# Binding gp17: an exposed strand and the greasy patch beside it

An exposed β-strand poses two chemical problems for a binder: its backbone needs hydrogen-bond partners, and its nonpolar side chains need shelter from water. The target here, the bacterial tail completion protein gp17, offers such a strand, and the binder is a 90-residue minibinder. All structures and binding effects below are model predictions, not experimental findings.

Target sequence: MIKKINLIDLHEAIKNKLEEKTDLRAYDVVPEDVKAPFLSLQCVGKEDSSTKTMFIEKFMFYIHCFAEGDSSTKIYDVINKVEEALTEDIELPSEYNLVNQVEEGIVQIITETETFEKRAILEYSFNICYGFKCKI

Starting binder: GKKLKIYVADASREEVIELARKKLEEKKDSNEPFAFAIHNEKTDEYVFGIVQDGKYGYIEVDADEAPFFISQFNRLLSGKIKKIPFSYQN

This is the structural model for those sequences.
């Protein structure tokens, strides 16, 4: 029986890497009155990605970047910080094995109508190996 | 600690698999984890072998996947992880 990763552990690993390398808070649920810049982290789904050699699940996350809207350079700076941070692999508990993480790209850049804050949605995928497929 | 031994071959796919099976047969009763790889220069593919917890098998791996397998087997042999889950296919 294969033990699959706990979503809480995966979320925490992504959050910790982001906070460590960007110096920005990464929220699950954004509190009221939090001042930009900050990040929000959302698991959007998972799917089987097994190969002939490995049992793999692919987890898809959105990383929401928030910046003040008085200049486009501010949202671009937050995006760059996230992208630089995630050139390093996340760190999982030792019983789980990250095959790779993939920068899927920028889904959207938006200006919030009420606040004029800027928001960017970045998609990353995390491929987790649960074990190998062997022959005899 | 121990490191993964990577042998080099220049042979047919079937010949490399048979080499892997022979080495697995020699070590199948080992009380400690045993692992190796054979890099086939003719095909640029790898065959990894593992003996663990009374089970053994081999895995045919292309060059793109090989770094991950090398890393995981080195973690096993150094004692960083106790075992690598695997199952038989076919």
């Amino acid at each position: 029986m294969i033990k699959k990763i706990n979503l809480i552990d995966l979320h925490e690993a992504i959050k910790n890497k982001l906070e460590e390398k960007t110096d920005l808070r990464a929220y699950d649920v954004v509190p009221e009155d939090v001042k930009a810049p900050f990040l929000s982290l959302q698991c959007v789904g998972k799917e089987d990605s097994s190969t002939k050699t490995m049992f793999i699940e692919k987890f898809m996350f959105y990383i929401h970047c928030f910046a003040e809207g008085d200049s486009s350079t501010k949202i671009y700076d937050v995006i760059n910080k996230v992208e630089e941070a995630l050139t390093e692999d996340i760190e999982l508990p030792s019983e789980y094995n990250l095959v790779n993480q993939v920068e899927e790209g920028i889904v959207q850049i938006i200006t919030e109508t009420e606040t004029f804050e800027k928001r960017a949605i970045l998609e990353y995928s995390f491929n987790i190996c649960y074990g190998f497929k062997c022959k005899i | 600690g121990k490191k993964l031994k990577i042998y080099v071959a220049d042979a047919s796919r079937e010949e490399v698999i048979e080499l892997a099976r022979k080495k697995l047969e020699e070590k199948k009763d080992s009380n400690e984890p045993f692992a190796f790889a054979i890099h086939n220069e003719k095909t640029d593919e790898y065959v990894f072998g593992i003996v663990q917890d009374g089970k053994y098998g081999y895995i045919e791996v292309d060059a793109d996947e090989a770094p991950f397998f090398i890393s995981q087997f080195n973690r096993l042999l150094s004692g960083k992880i106790k075992k690598i889950p695997f199952s038989y296919q076919n």

At the outset, the binder's strands 4 and 5 pair with the target's Phe132 to Lys135 stretch, while its helix 2 covers target Met54, Val99 and Phe132. Each design is compared with the parent sequence, meaning the best one so far.

## 1. Position 72

If we make p.Gln72Asn, do we lose predicted affinity? No, we gain it, and this becomes the parent sequence.

In helix 2, the shorter amide keeps its hydrogen bond to target Asn97 and its contact with Phe132. It stops packing against Asn97, which binder Phe68 now touches. A less flexible side chain may form the same bond at lower cost.

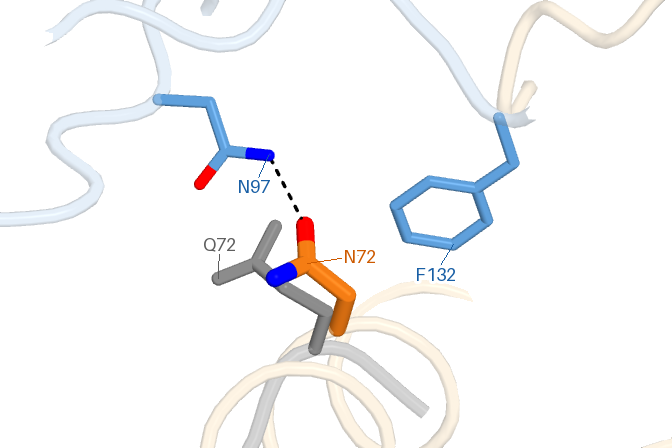
The p.Gln72Asn site with target Asn97 and Phe132, showing the old side chain in gray, the new in orange and target residues in blue. Each close-up shows one of several predicted models, with close polar atoms joined by dashes; some don't hold up in repeat predictions, and the text doesn't count them.

## 2. Positions 21 and 88

Tighter or looser binding after p.Arg21Lys and p.Tyr88Phe? Looser, the model predicts.

In helix 1, lysine loses arginine's hydrogen bond to the backbone of target Ile136. In strand 5, Phe88 keeps contact with target Cys134 but not Ile136. Both loosen their hold on the target's last residue, so neither can be singled out.

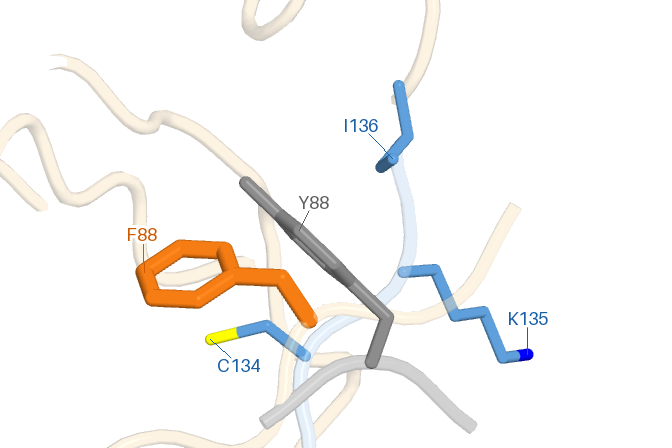
The p.Tyr88Phe site with target Cys134, Lys135 and Ile136.

## 3. Positions 58 and 65

Would p.Tyr58Met with p.Glu65Leu be considered affinity-maturing? No, predicted affinity erodes sharply.

Met58 in strand 4 keeps the backbone bond to target Lys135 but loses the ring's packing on Lys135 and Ile136. Leu65 in helix 2 trades a hydrogen bond to target Thr53 for contact with Met54. Either change could be responsible.

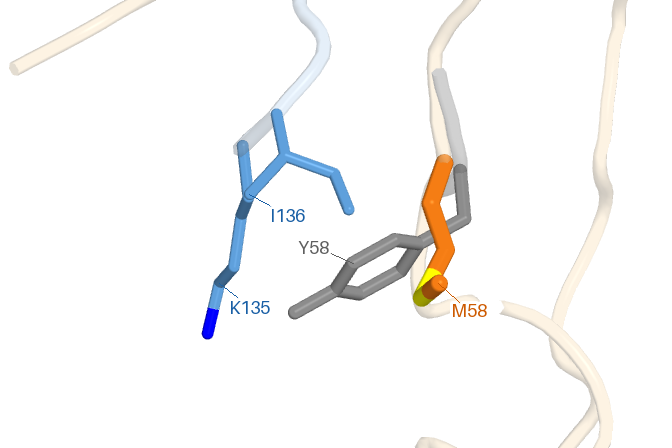
The p.Tyr58Met site with target Lys135 and Ile136.

## 4. Position 69

Suppose someone swaps in p.Phe69Tyr. Is that an upgrade for binding? No, a large predicted downgrade.

This helix 2 ring still packs on target Met54 and Phe132, but now hydrogen-bonds to Thr53, while binder Glu65 loses its own bond there. The hydroxyl seems to displace an existing partner, and may be costly to bury.

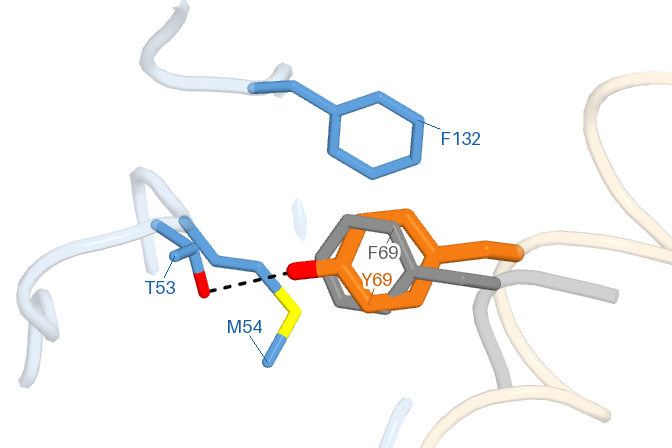
The p.Phe69Tyr site with target Thr53, Met54 and Phe132.

## 5. Position 73

Does p.Phe73Val strengthen or weaken the complex? It weakens it greatly in the model.

Phe73 reaches from helix 2 to target Phe132, whereas valine makes no lasting target contact. It is probably too short to help enclose that ring.

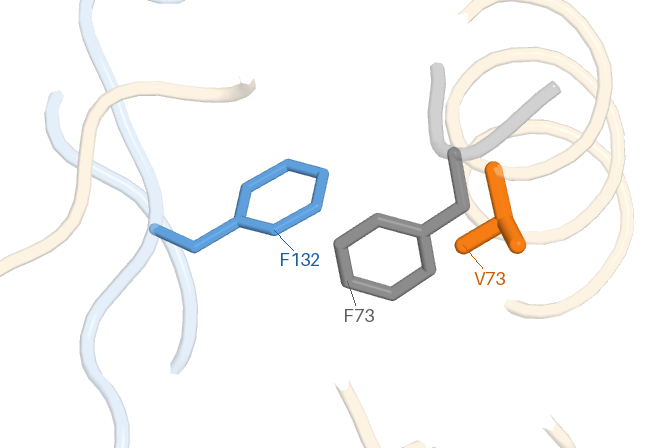
The p.Phe73Val site with target Phe132.

## 6. Positions 68 and 83

If we make p.Phe68Met and p.Lys83Gln, do we lose affinity? Yes, predicted affinity falls steeply.

Phe68 in helix 2 spans target Met54, Asn97, Val99, Cys129 and Phe132, but methionine retains only Met54 and Val99. Loop position 83 stays clear of the target with either residue, making the missing ring the likelier cause.

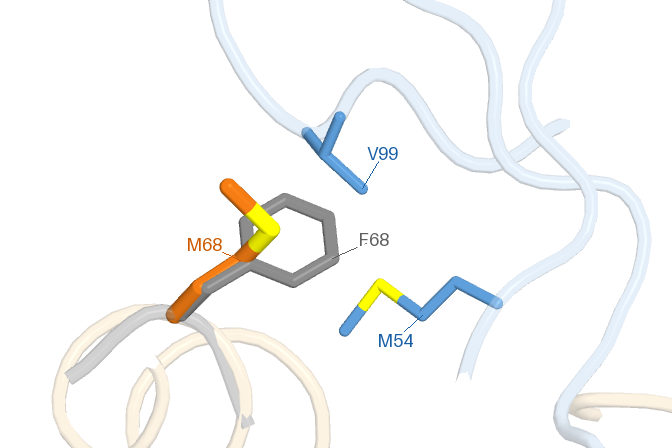
The p.Phe68Met site with target Met54 and Val99, with the old binder laid onto the new pose.

## 7. Position 58

Tighter or looser after p.Tyr58Met alone? Much looser, by prediction.

Again the backbone bond to target Lys135 survives, while packing on Lys135 and Ile136 disappears. This mutation is enough for a large loss, so design 3 says little about Leu65.

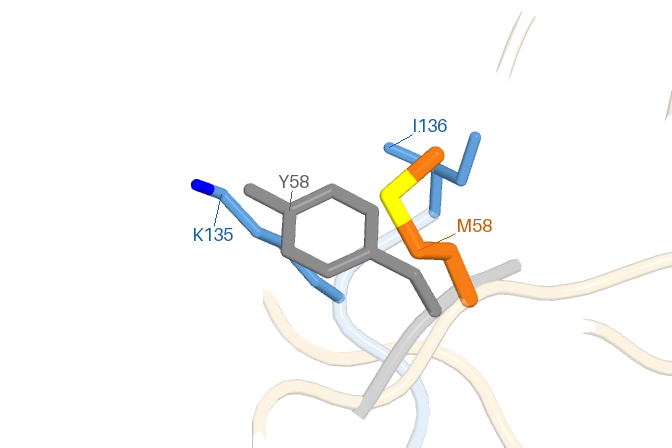
The lone p.Tyr58Met mutation with target Lys135 and Ile136.

## 8. Position 57

Would p.Gly57Phe count as affinity-maturing? No, it badly erodes predicted affinity.

Gly57 in strand 4 only grazes target Cys134 and Lys135. With phenylalanine, the model cannot place the binder reliably, so the new contacts are unknown. There may be no room for a ring.

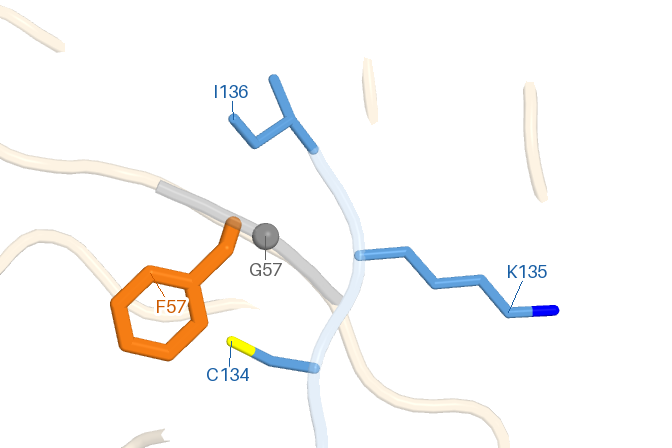
The p.Gly57Phe site with target Cys134, Lys135 and Ile136.

## 9. Positions 60 and 69

Suppose we swap in p.Glu60Tyr and p.Phe69Val. Is that an upgrade? No, predicted binding drops a long way.

Tyr60 in strand 4 gives up the salt bridge to target Lys135 and merely brushes Thr53. Val69 hardly reaches target Met54 and Phe132, which phenylalanine covers. A charge pair and nonpolar packing vanish together, and their costs cannot be separated.

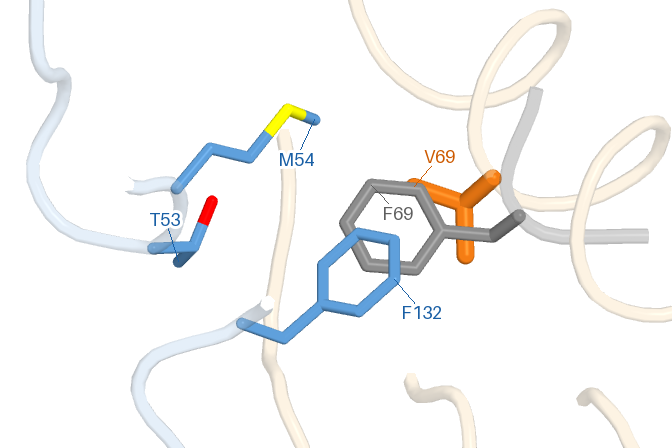
The p.Phe69Val site with target Thr53, Met54 and Phe132.

## 10. Positions 58 and 86

Do p.Tyr58Ser and p.Phe86Leu strengthen or weaken the complex? Neither, the model suggests, so the parent sequence stays.

Ser58 keeps only the backbone bond to target Lys135. Leu86 in strand 5 touches target Phe132 but no longer Cys134. Since serine sheds the same packing as methionine, lost contacts alone do not explain the penalty for Met58.

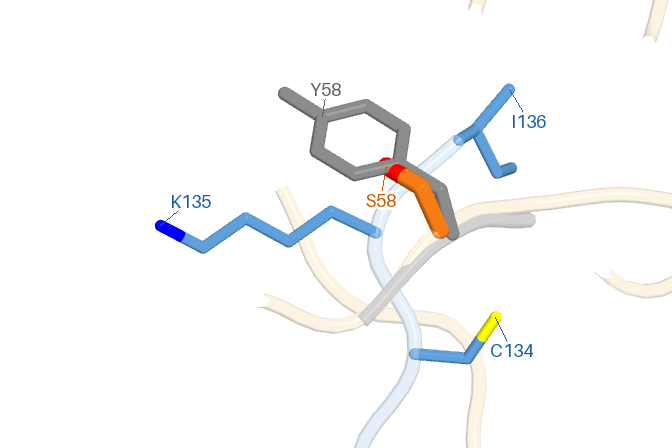
The p.Tyr58Ser site with target Cys134, Lys135 and Ile136.

## 11. Positions 65 and 72

If we make p.Glu65Ser and p.Asn72Gln, do we lose affinity? Yes, a great deal of it, as computed.

Ser65 leaves the interface, dropping the hydrogen bond to target Thr53. Gln72 packs on target Asn97 and Phe132 but lacks asparagine's bond to Asn97. Undoing design 1 probably costs something, and losing the glutamate may add to it.

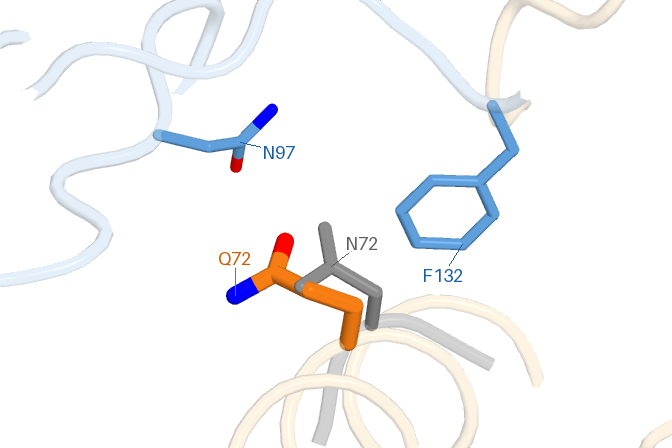
The p.Asn72Gln site with target Asn97 and Phe132.

## 12. Positions 85 and 87

Tighter or looser after p.Pro85Asn and p.Ser87Tyr? Tighter in the model, and both mutations join the parent sequence.

Loop residue 85 keeps its backbone bond to target Phe132. In strand 5, Tyr87 preserves serine's backbone bonds to target Phe132 and Cys134 and adds packing on Ile2 and Phe55. Binder Glu65 also gains contacts with target Thr51 and Met54. The ring's extra nonpolar coverage is a plausible explanation, though neither mutation is tested alone.

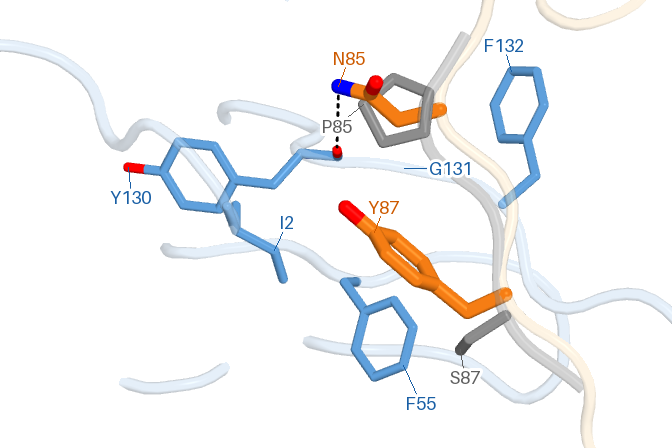
The p.Ser87Tyr and p.Pro85Asn sites with target Ile2, Phe55, Tyr130, Gly131 and Phe132.

## 13. Positions 86 and 88

Would p.Phe86Leu with p.Tyr88Phe mature affinity? No, predicted affinity stays flat, and neither is kept.

Leu86 holds on to target Cys134 but loses Phe132, while Phe88 adds Cys134 to its contact with Ile136. Both remain nonpolar, which may be sufficient here.

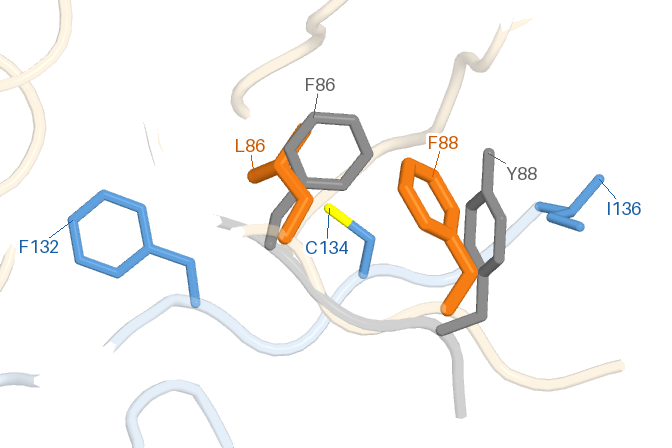
The p.Phe86Leu and p.Tyr88Phe sites with target Phe132, Cys134 and Ile136.

## 14. Position 21

Suppose someone swaps in p.Arg21Lys alone. Is that an upgrade? No, the prediction is more of a wash, and arginine stays.

The hydrogen bond to the backbone of target Ile136 goes, apparently at little cost. Both mutations from design 2 have now been tolerated, so that loss may reflect their combination or the earlier parent sequence.

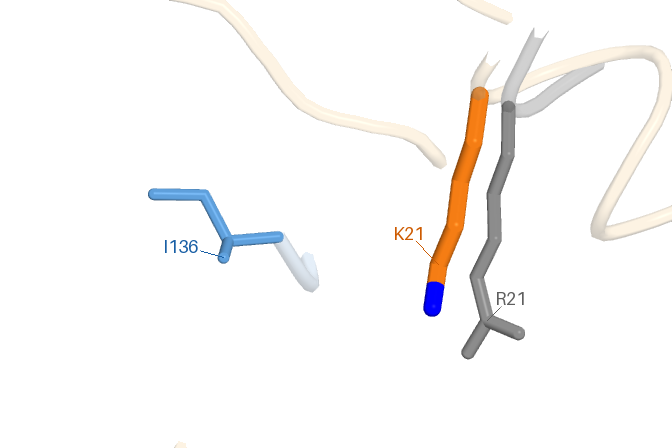
The p.Arg21Lys site with target Ile136.

## 15. Position 86

Does p.Phe86Leu alone strengthen or weaken the modelled complex? It does neither, and phenylalanine stays.

Leucine again touches target Cys134 without Phe132, and binder Tyr88 picks up Cys134. A ring appears optional at position 86.

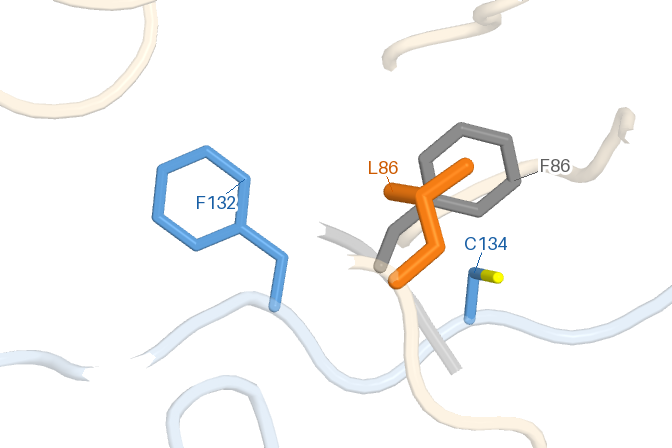
The p.Phe86Leu site with target Phe132 and Cys134.

## 16. Positions 69 and 88

If we make p.Phe69Ile and p.Tyr88Phe, do we lose affinity? Yes, the predicted fall is large.

Ile69 keeps target Phe132 but loses Thr53 and Met54. Phe88 touches target Cys134 and Ile136, as in the neutral design 13. That points to position 69, where being nonpolar seems insufficient without phenylalanine's shape.

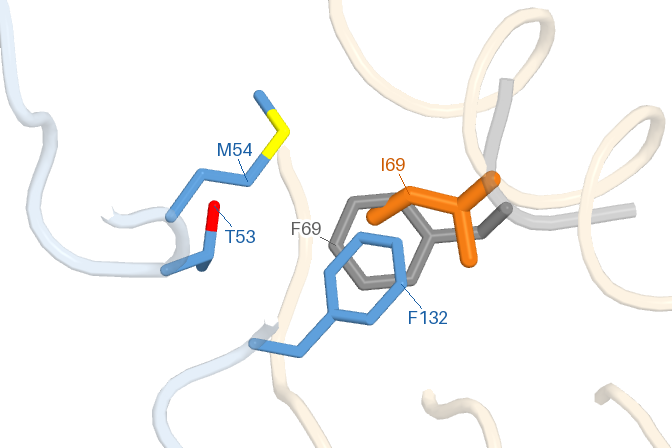
The p.Phe69Ile site with target Thr53, Met54 and Phe132.

## 17. Positions 68 and 73

Tighter or looser after p.Phe68Leu and p.Phe73Met? Far looser, the model says.

Like methionine before it, Leu68 covers only target Met54 and Val99, losing Asn97, Cys129 and Phe132. Met73 still touches target Phe132. Position 68 is the stronger suspect, although both rings may matter.

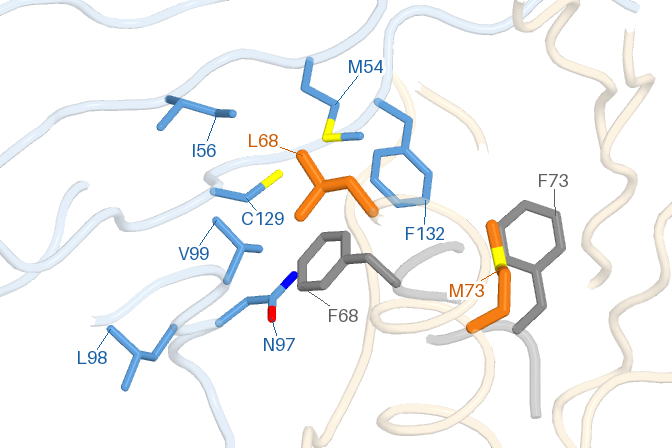
The p.Phe68Leu and p.Phe73Met sites with target Met54, Ile56, Asn97, Leu98, Val99, Cys129 and Phe132.

## 18. Position 11

Would p.Ala11Lys be considered affinity-maturing? No, computed affinity is about level, and alanine stays.

Neither side chain makes lasting contact with the target from this loop, so the new charge presumably has nothing to act on.

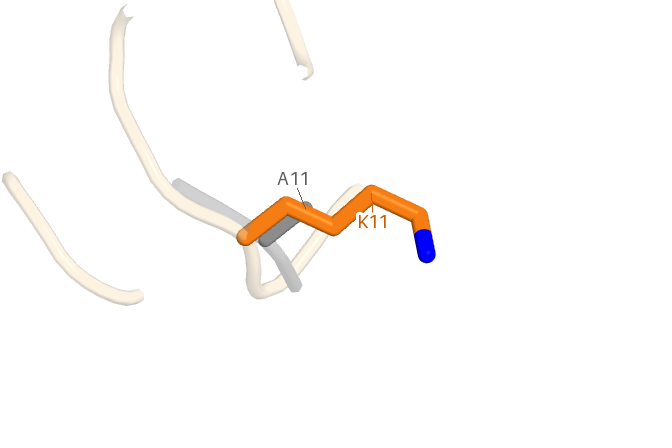
The p.Ala11Lys site, with no target residue near enough to draw.

## What does this target want from a binder?

The best sequence overall is design 12, carrying p.Gln72Asn, p.Pro85Asn and p.Ser87Tyr. It is predicted to bind far better than the start, with a confidently modelled interface.

Final binder: GKKLKIYVADASREEVIELARKKLEEKKDSNEPFAFAIHNEKTDEYVFGIVQDGKYGYIEVDADEAPFFISNFNRLLSGKIKKINFYYQN

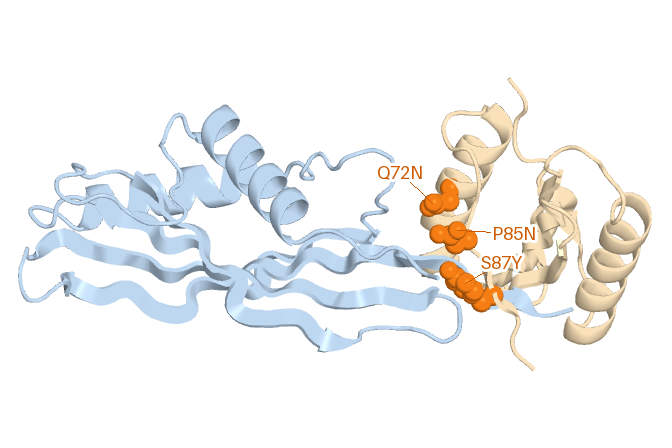
The final complex, with the target in pale blue, the binder in pale orange and the side chains changed from the start as orange spheres.

The predictions favor phenylalanines at binder positions 68, 69 and 73, gathered around target Phe132 and the nonpolar patch beside it. They favor a short amide at 72 for target Asn97, and Asn85 together with Tyr87, whose ring reaches target Ile2 and Phe55. Backbone bonds from binder residues 58, 85, 87 and 89 hold the target strand. Binder Glu60 and Glu65 look worth keeping for target Lys135 and Thr53 respectively, though neither is changed alone.

Binder positions 11, 21, 86 and 88 appear more forgiving, with some caution about changing 21 and 88 together. The predictions argue against shrinking the helix 2 rings, adding a hydroxyl at 69, placing methionine at 58 or replacing Gly57 with a bulky ring.